# Redesigning a minibinder for an HxlR-type helix-turn-helix protein

The target is an HTH hxlR-type domain-containing protein from Alphaproteobacteria.

Target sequence: MEVSPALTDPTNPMHADCPGRDVFKLITGRWTLLILWSLKSGTLRFFQIRDQVEGVSERVLSSALKDLCRHGLISRHVEPSVPPKVSYSLTPCGAGLLDVMGQITGWIASELDTIEAAKRRYDES

Starting binder: MSEEEREAVFYASLGVFLALQLLERNGPDNPKSRRLVRRFRREFRKATREIDKEEDEDEDEDE

Predicted complex (target, then binder):
């Protein structure tokens, strides 16, 4: 079994219908990480998420929540009351993504001075 | 919207995410961390303004 160069090239775009590309587009959505962050403390109603994610419109938030549910990063819950109460929570998959992203930003914070120094040395030439 | 603009918006969202992590780590009442969150949120809203207009226009056509 061989791995083609196109599959191992980090700069080579994958085919448009690749499932990994769809996931990448989801996790790089402008509201995705902030929505997931809002849910790390527990289950929230729609308006509570909107309040914590400053600046998002209701239409955009509703669409983002549907996409996150569709991809299994959050769960939608309906309490049988009058009227029904809808809430959202992280799935294990969504919590895992939040953790991975936290590790990436933590690494950046810890290595920023080293990285900036290397850039300056390179640019001096 | 260009690919460079989409990347910039995503990177701005990572900035907010990082600022929120620092606020949680340092305590919710830490004034330096609160100022950092406000700064990055402002930069993020600035970066996303054109995308919000574009998405709203698309949705206005259909609902």
């Amino acid at each position: 079994m061989e791995v083609s160069p196109a599959l191992t090239d980090p700069t080579n775009p994958m085919h448009a219908d690749c499932p990994g590309r769809d996931v990448f587009k989801l996790i790089t959505g402008r509201w995705t990480l902030l929505i997931l962050w809002s849910l790390k403390s527990g289950t929230l109603r729609f308006f509570q998420i909107r309040d914590q994610v400053e600046g998002v419109s209701e239409r955009v938030l509703s669409s983002a929540l549907k996409d996150l549910c569709r991809h299994g990063l959050i769960s939608r819950h309906v309490e049988p009351s009058v009227p029904p109460k809808v809430s959202y929570s992280l799935t294990p998959c969504g919590a895992g993504l939040l953790d991975v992203m936290g590790q990436i930003t933590g690494w950046i914070a810890s290595e920023l001075d080293t990285i900036e120094a290397a850039k300056r040395r390179y640019d001096e030439s | 919207m260009s690919e460079e603009e989409r990347e910039a918006v995503f990177y701005a969202s990572l900035g907010v995410f990082l600022a929120l992590q620092l606020l949680e780590r340092n305590g919710p009442d830490n004034p330096k961390s609160r100022r950092l969150v406000r700064r990055f949120r402002r930069e993020f809203r600035k970066a996303t303004r054109e995308i919000d207009k574009e998405e709203d226009e698309d949705e206005d056509e259909d609902e």

All structures and binding changes here are computed predictions, not measurements.

## Step 1: R45→L

Against the target, the R45→L variant is predicted to perform better than the starting binder. The start has no reliable docked position, whereas this variant settles with L45, on its second helix, against target E54. Leucine may suit the nonpolar stretch of that glutamate's side chain, though there are no earlier contacts to compare. This variant becomes the parent sequence.

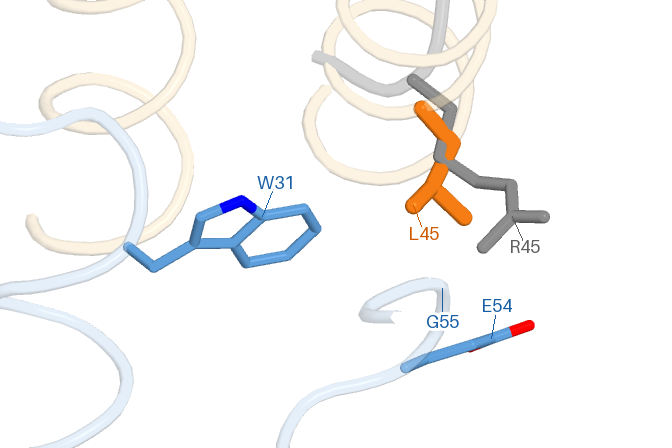
R45→L near target W31, E54 and G55, with the old side chain in gray, the new one in orange and target residues in blue. In every panel, a dashed line is a polar contact in that particular model; the description keeps to bonds found in a majority of the models.

## Step 2: R6→H

With R6→H in place, the binder is expected to match the parent sequence. R6, early in the first helix, has no consistent partner, while histidine hydrogen-bonds to target T28, including its backbone. The added bonding brings no clear benefit, and the parent stays.

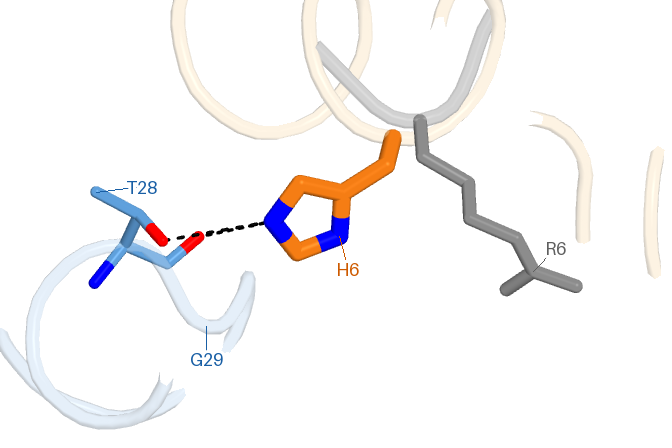
R6→H beside target T28 and G29.

## Step 3: F17→I/L18→M/L20→G

Following F17→I/L18→M/L20→G, predicted binding is far weaker, and the binder can no longer be placed reliably. In the parent, F17 fills a largely hydrophobic pocket formed by target L33, W37, L98, M101, G102 and T105. Binder L18 touches target T105, and L20 leans on target W37. Isoleucine is smaller than phenylalanine, and glycine both removes a side chain and tends to destabilize helices, so either could contribute.

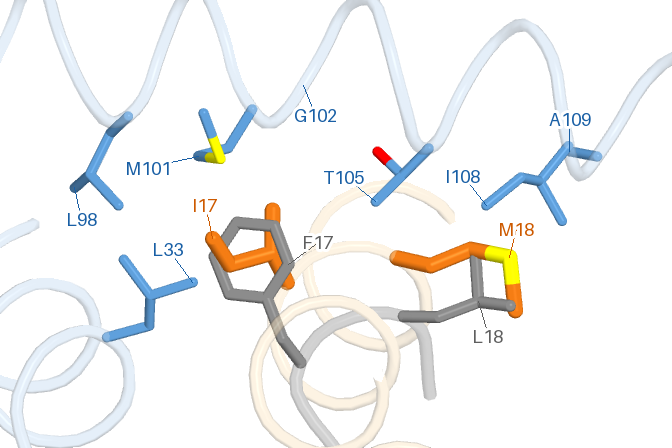
F17→I and L18→M by target L33, L98, M101, G102 and T105.

## Step 4: I51→V

The I51→V variant performs on par with the parent in the prediction. Both side chains reach from the second helix to target R30, so isoleucine's extra carbon seems dispensable. The parent keeps I51.

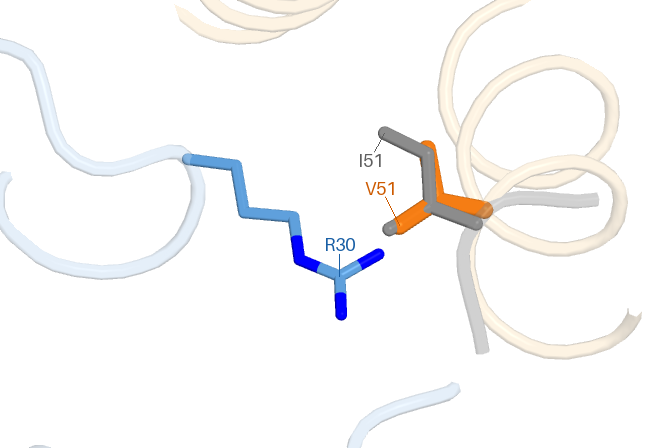
I51→V next to target R30.

## Step 5: R6→H/F40→K/T48→N

With R6→H/F40→K/T48→N in place, the binder is predicted to outbind the parent. H6 hydrogen-bonds to the backbone of target T28, and neither residue at binder position 40 holds a contact. N48 retains threonine's hydrogen bond to target R30 and its contact with W31, although both it and binder F44 lose their packing with R30.

R6→H alone was neutral, which hints at the other substitutions or the combination, but the contacts do not explain the gain. All three are carried forward.

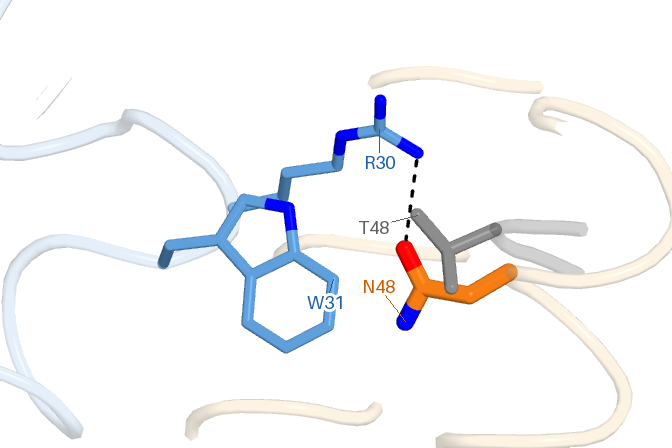
T48→N beside target R30 and W31.

## Step 6: L18→H

Following L18→H, the binder is predicted to bind more strongly. Histidine touches target T105 as leucine did, and its polar ring may be a better neighbor for threonine. Elsewhere, binder F44 and N48 regain their packing with target R30, while binder Q21 loses a hydrogen bond to the backbone of target G102. The benefit could therefore come from a small shift across the interface. H18 joins the parent sequence.

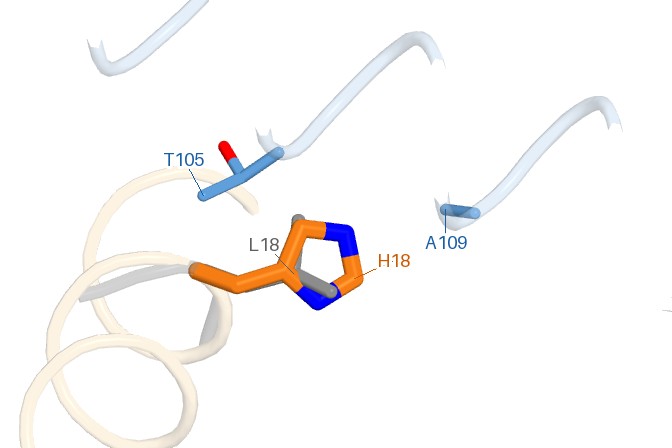
L18→H near target T105 and A109.

## Step 7: E54→A

Against the target, the E54→A variant is modelled as level with the parent. Binder position 54 lies on the second helix and has no lasting contact in either form, which probably makes its charge unimportant. The parent is unchanged.

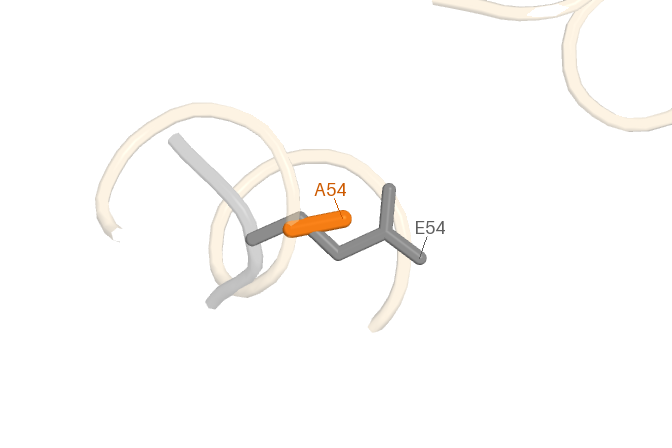
E54→A on the binder, with no target residue close enough to draw.

## Step 8: V9→L/F10→H/L20→V/E63→Q

With V9→L/F10→H/L20→V/E63→Q in place, the binder is expected to underperform the parent by a wide margin. Binder positions 9, 10 and 20 still meet target R30, T28 and W37, respectively, and the tail residue 63 remains free. Binder S13 even gains packing with R30.

The contacts alone do not account for the drop. A more polar ring at 10 or a shorter branch at 20 might fit the same partners less snugly.

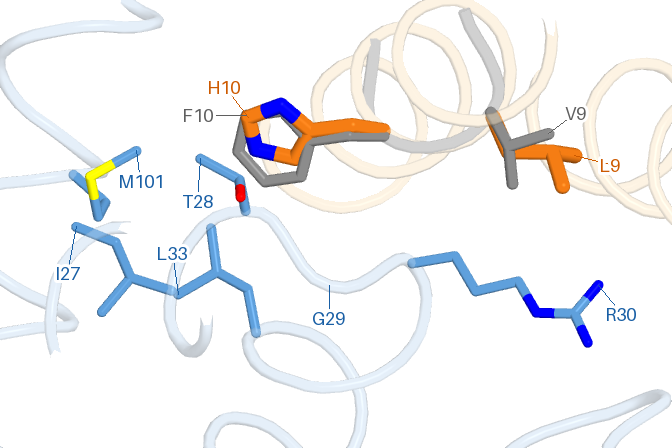
F10→H and V9→L near target T28, R30 and M101.

## Step 9: F17→M/L20→M/N48→Y

Following F17→M/L20→M/N48→Y, predicted binding weakens sharply. M17 keeps target W37, M101 and T105 but loses L33, L98 and G102, suggesting that a flexible chain fills the pocket less well than a flat ring. M20 still touches target W37. Y48 rests against target R30 and W31 without asparagine's hydrogen bond.

New contacts from binder F10 to target M101 and binder L14 to target L33 do not make up the difference, and the set is dropped.

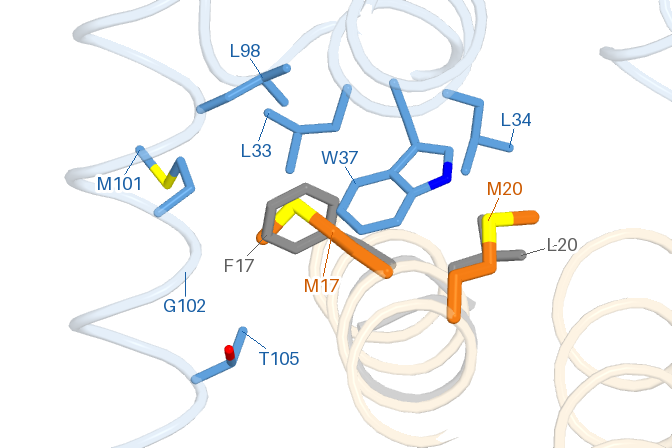
F17→M and L20→M among target L33, L34, W37, L98 and M101.

## Step 10: V16→E/H18→F/R41→V

The V16→E/H18→F/R41→V variant fares far worse than the parent in the model, with no dependable binding arrangement. In the parent, V16 sits against target L34, H18 meets target T105, and R41 only grazes target Q52 and E54. Placing a charged glutamate against leucine is a plausible cost, but it cannot be separated from the other substitutions.

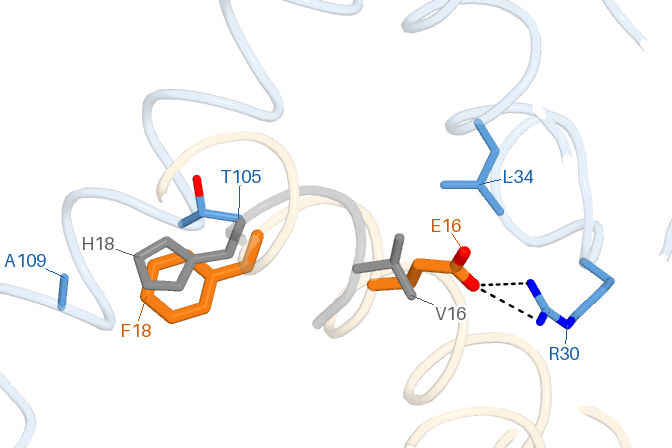
H18→F and V16→E near target R30, L34, T105 and A109.

## Step 11: R34→Q

With R34→Q in place, the binder should match the parent, according to the prediction. Neither side chain at this second-helix position engages the target consistently, so the positive charge seems to add little. The parent retains R34.

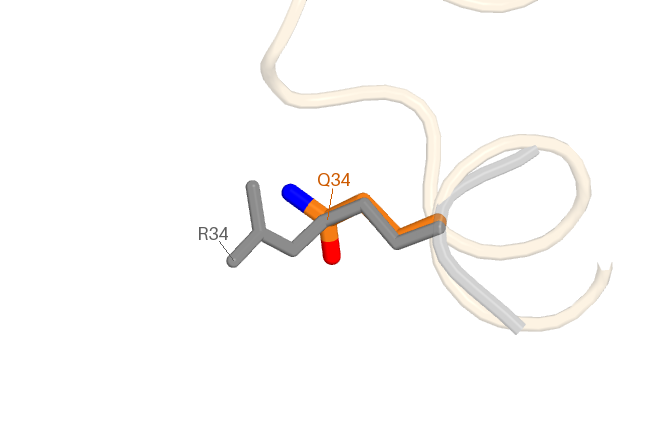
R34→Q on the binder, with no target residue near enough to show.

## Step 12: S13→Y/F17→H/Q21→I

Following S13→Y/F17→H/Q21→I, the binder is expected to bind far more weakly, and its position becomes uncertain. The parent's small S13 just brushes target R30 and L34, where tyrosine may not fit. Histidine puts polar atoms in place of F17's pocket-filling ring. Binder Q21 touches target W37 and hydrogen-bonds to T105, a bond that isoleucine's side chain cannot make. Any of these could matter.

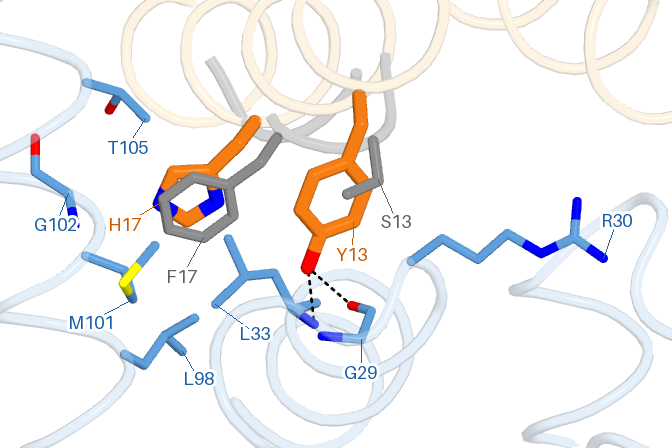
F17→H and S13→Y by target R30, L33, L98, M101 and T105.

## Step 13: F10→M/Q21→D/F44→I/L45→T

Against the target, F10→M/Q21→D/F44→I/L45→T is predicted to perform far worse than the parent, leaving no trustworthy docked structure. It removes the F10 ring from target T28 and the F44 ring from target R30, W31 and L34. It also shortens the side chains that reach target T105 and E54. With both helices altered, the loss has no single identifiable source.

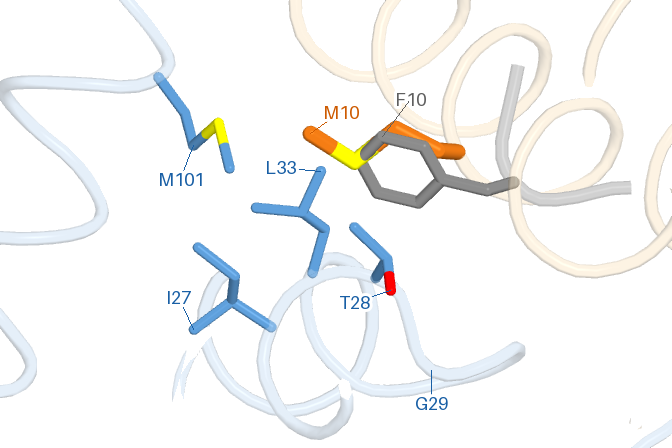
F10→M near target I27, T28, L33 and M101.

## Step 14: S13→N

With S13→N in place, the binder falls far behind the parent in predicted binding. Serine makes only glancing contact with target R30 and L34, whereas asparagine forms a hydrogen bond to the R30 backbone. Since this substitution stands alone, the cost belongs to position 13. The likely reading is that space is tight, and one hydrogen bond cannot pay for the extra polar bulk.

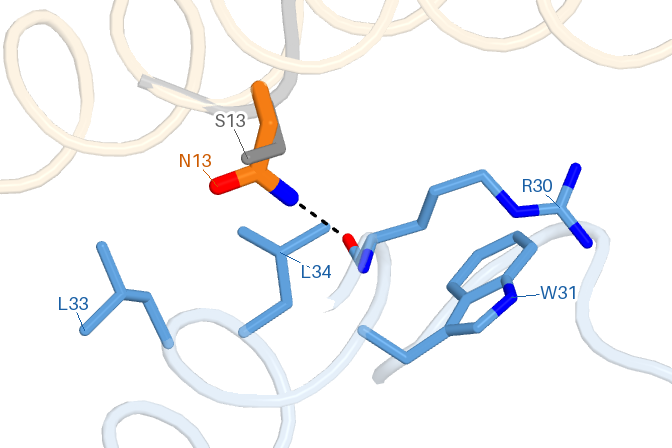
S13→N beside target R30, W31, L33 and L34.

## Step 15: H18→F/Q21→R/D62→F

Following H18→F/Q21→R/D62→F, modelled binding is much weaker. F18 touches target A109 as well as T105. R21 keeps target W37 and reaches G102, but gives up the hydrogen bond to T105. Binder position 62 stays uninvolved. Trading polar groups around T105 for bulk may be unfavorable, though no substitution is isolated here.

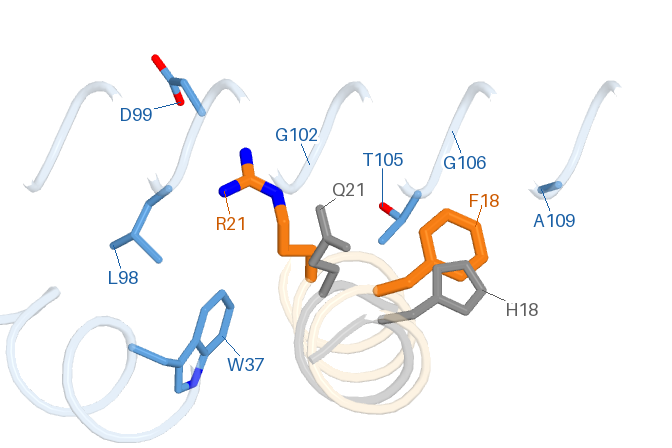
Q21→R and H18→F near target W37, G102, T105 and A109.

## Step 16: L20→V/E24→R/L45→Y

The L20→V/E24→R/L45→Y variant comes out far below the parent in the prediction. Binder positions 20 and 24 still touch target W37, but E24's salt bridge with target K40 gives way to two positive charges close together. Y45 also loses leucine's contact with target E54, which now pairs with binder R41. Charge repulsion is a reasonable suspect, alongside the altered packing.

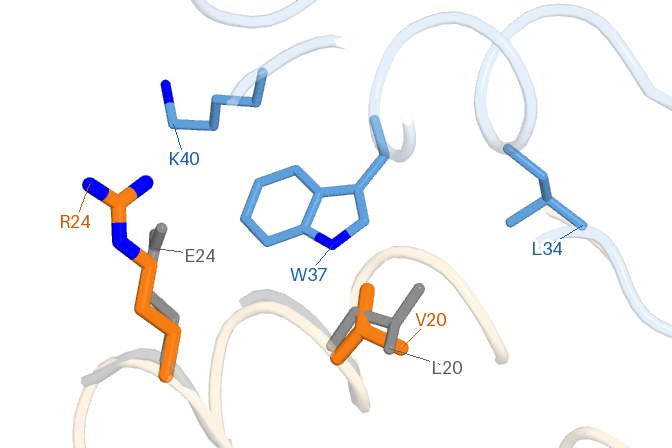
E24→R and L20→V by target L34, W37 and K40.

## Step 17: Q21→E

With Q21→E in place, the binder is predicted to keep pace with the parent. Glutamate has nearly glutamine's shape, and preserves both the contact with target W37 and the hydrogen bond to T105. Reach and hydrogen bonding seem to matter more here than neutrality. Q21 stays.

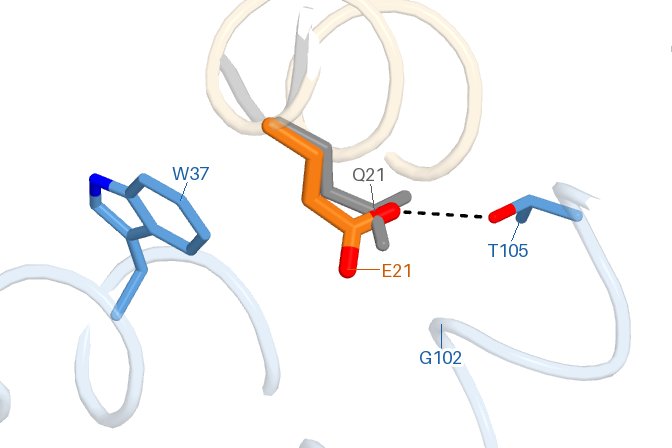
Q21→E among target W37, G102 and T105.

## Step 18: V9→I/S13→A/E43→D/A47→L

Following V9→I/S13→A/E43→D/A47→L, the binder is expected to bind more strongly. I9 lies against target R30 as valine did, and A13 skims target R30 and L34 as serine did. Binder positions 43 and 47 have no persistent partners before or after.

These unchanged contacts leave the gain unexplained. Alanine is small and favors helices, and isoleucine adds nonpolar surface, but neither can be credited alone. All four substitutions are kept.

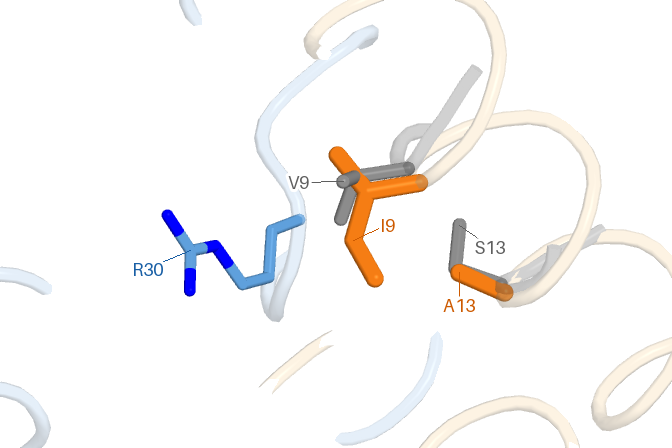
V9→I and S13→A beside target R30.

## The resulting binder

The best design overall is the step 18 variant, which combines R6→H/V9→I/S13→A/L18→H/F40→K/E43→D/R45→L/A47→L/T48→N. It has a confidently modelled interface and far better predicted binding than the start.

Final sequence: MSEEEHEAIFYAALGVFHALQLLERNGPDNPKSRRLVRRKRRDFLKLNREIDKEEDEDEDEDE

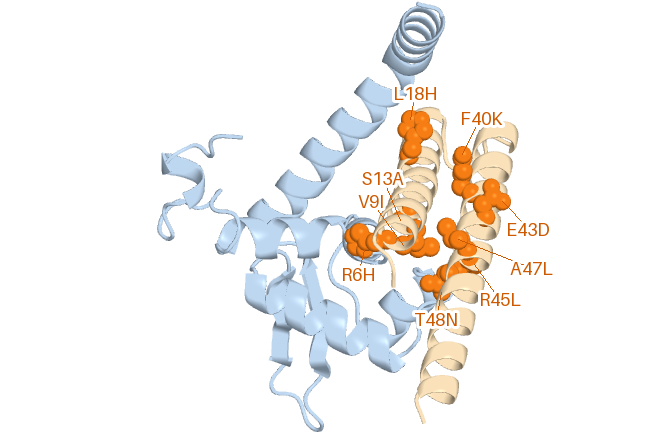
The whole final complex, with the target in pale blue, the binder in pale orange and side chains that differ from the start as orange spheres.

## What this target wants from a binder

On the binder's first helix, the predictions favor F17 in the pocket around target L33, L98 and M101. Flanking it are nonpolar residues: I9 against target R30, F10 against T28, V16 against L34 and L20 against W37. Position 13 does best small, as alanine or serine. Near target T105, the model favors histidine at 18 and glutamine or glutamate at 21, while binder E24 complements target K40.

On the second helix, the favored design sets aromatic F44 against target R30, W31 and L34, and L45 against target E54. Binder N48 hydrogen-bonds to target R30, and binder D52 forms a salt bridge with it. Binder positions 34, 51 and 54 tolerate the substitutions tried.

The clearest thing to avoid is asparagine at 13. The predictions also discourage replacing F10, F17, L20 or F44, adding charge at 16, reversing it at 24, or losing the hydrogen bond at 21, though that evidence comes only from combined substitutions.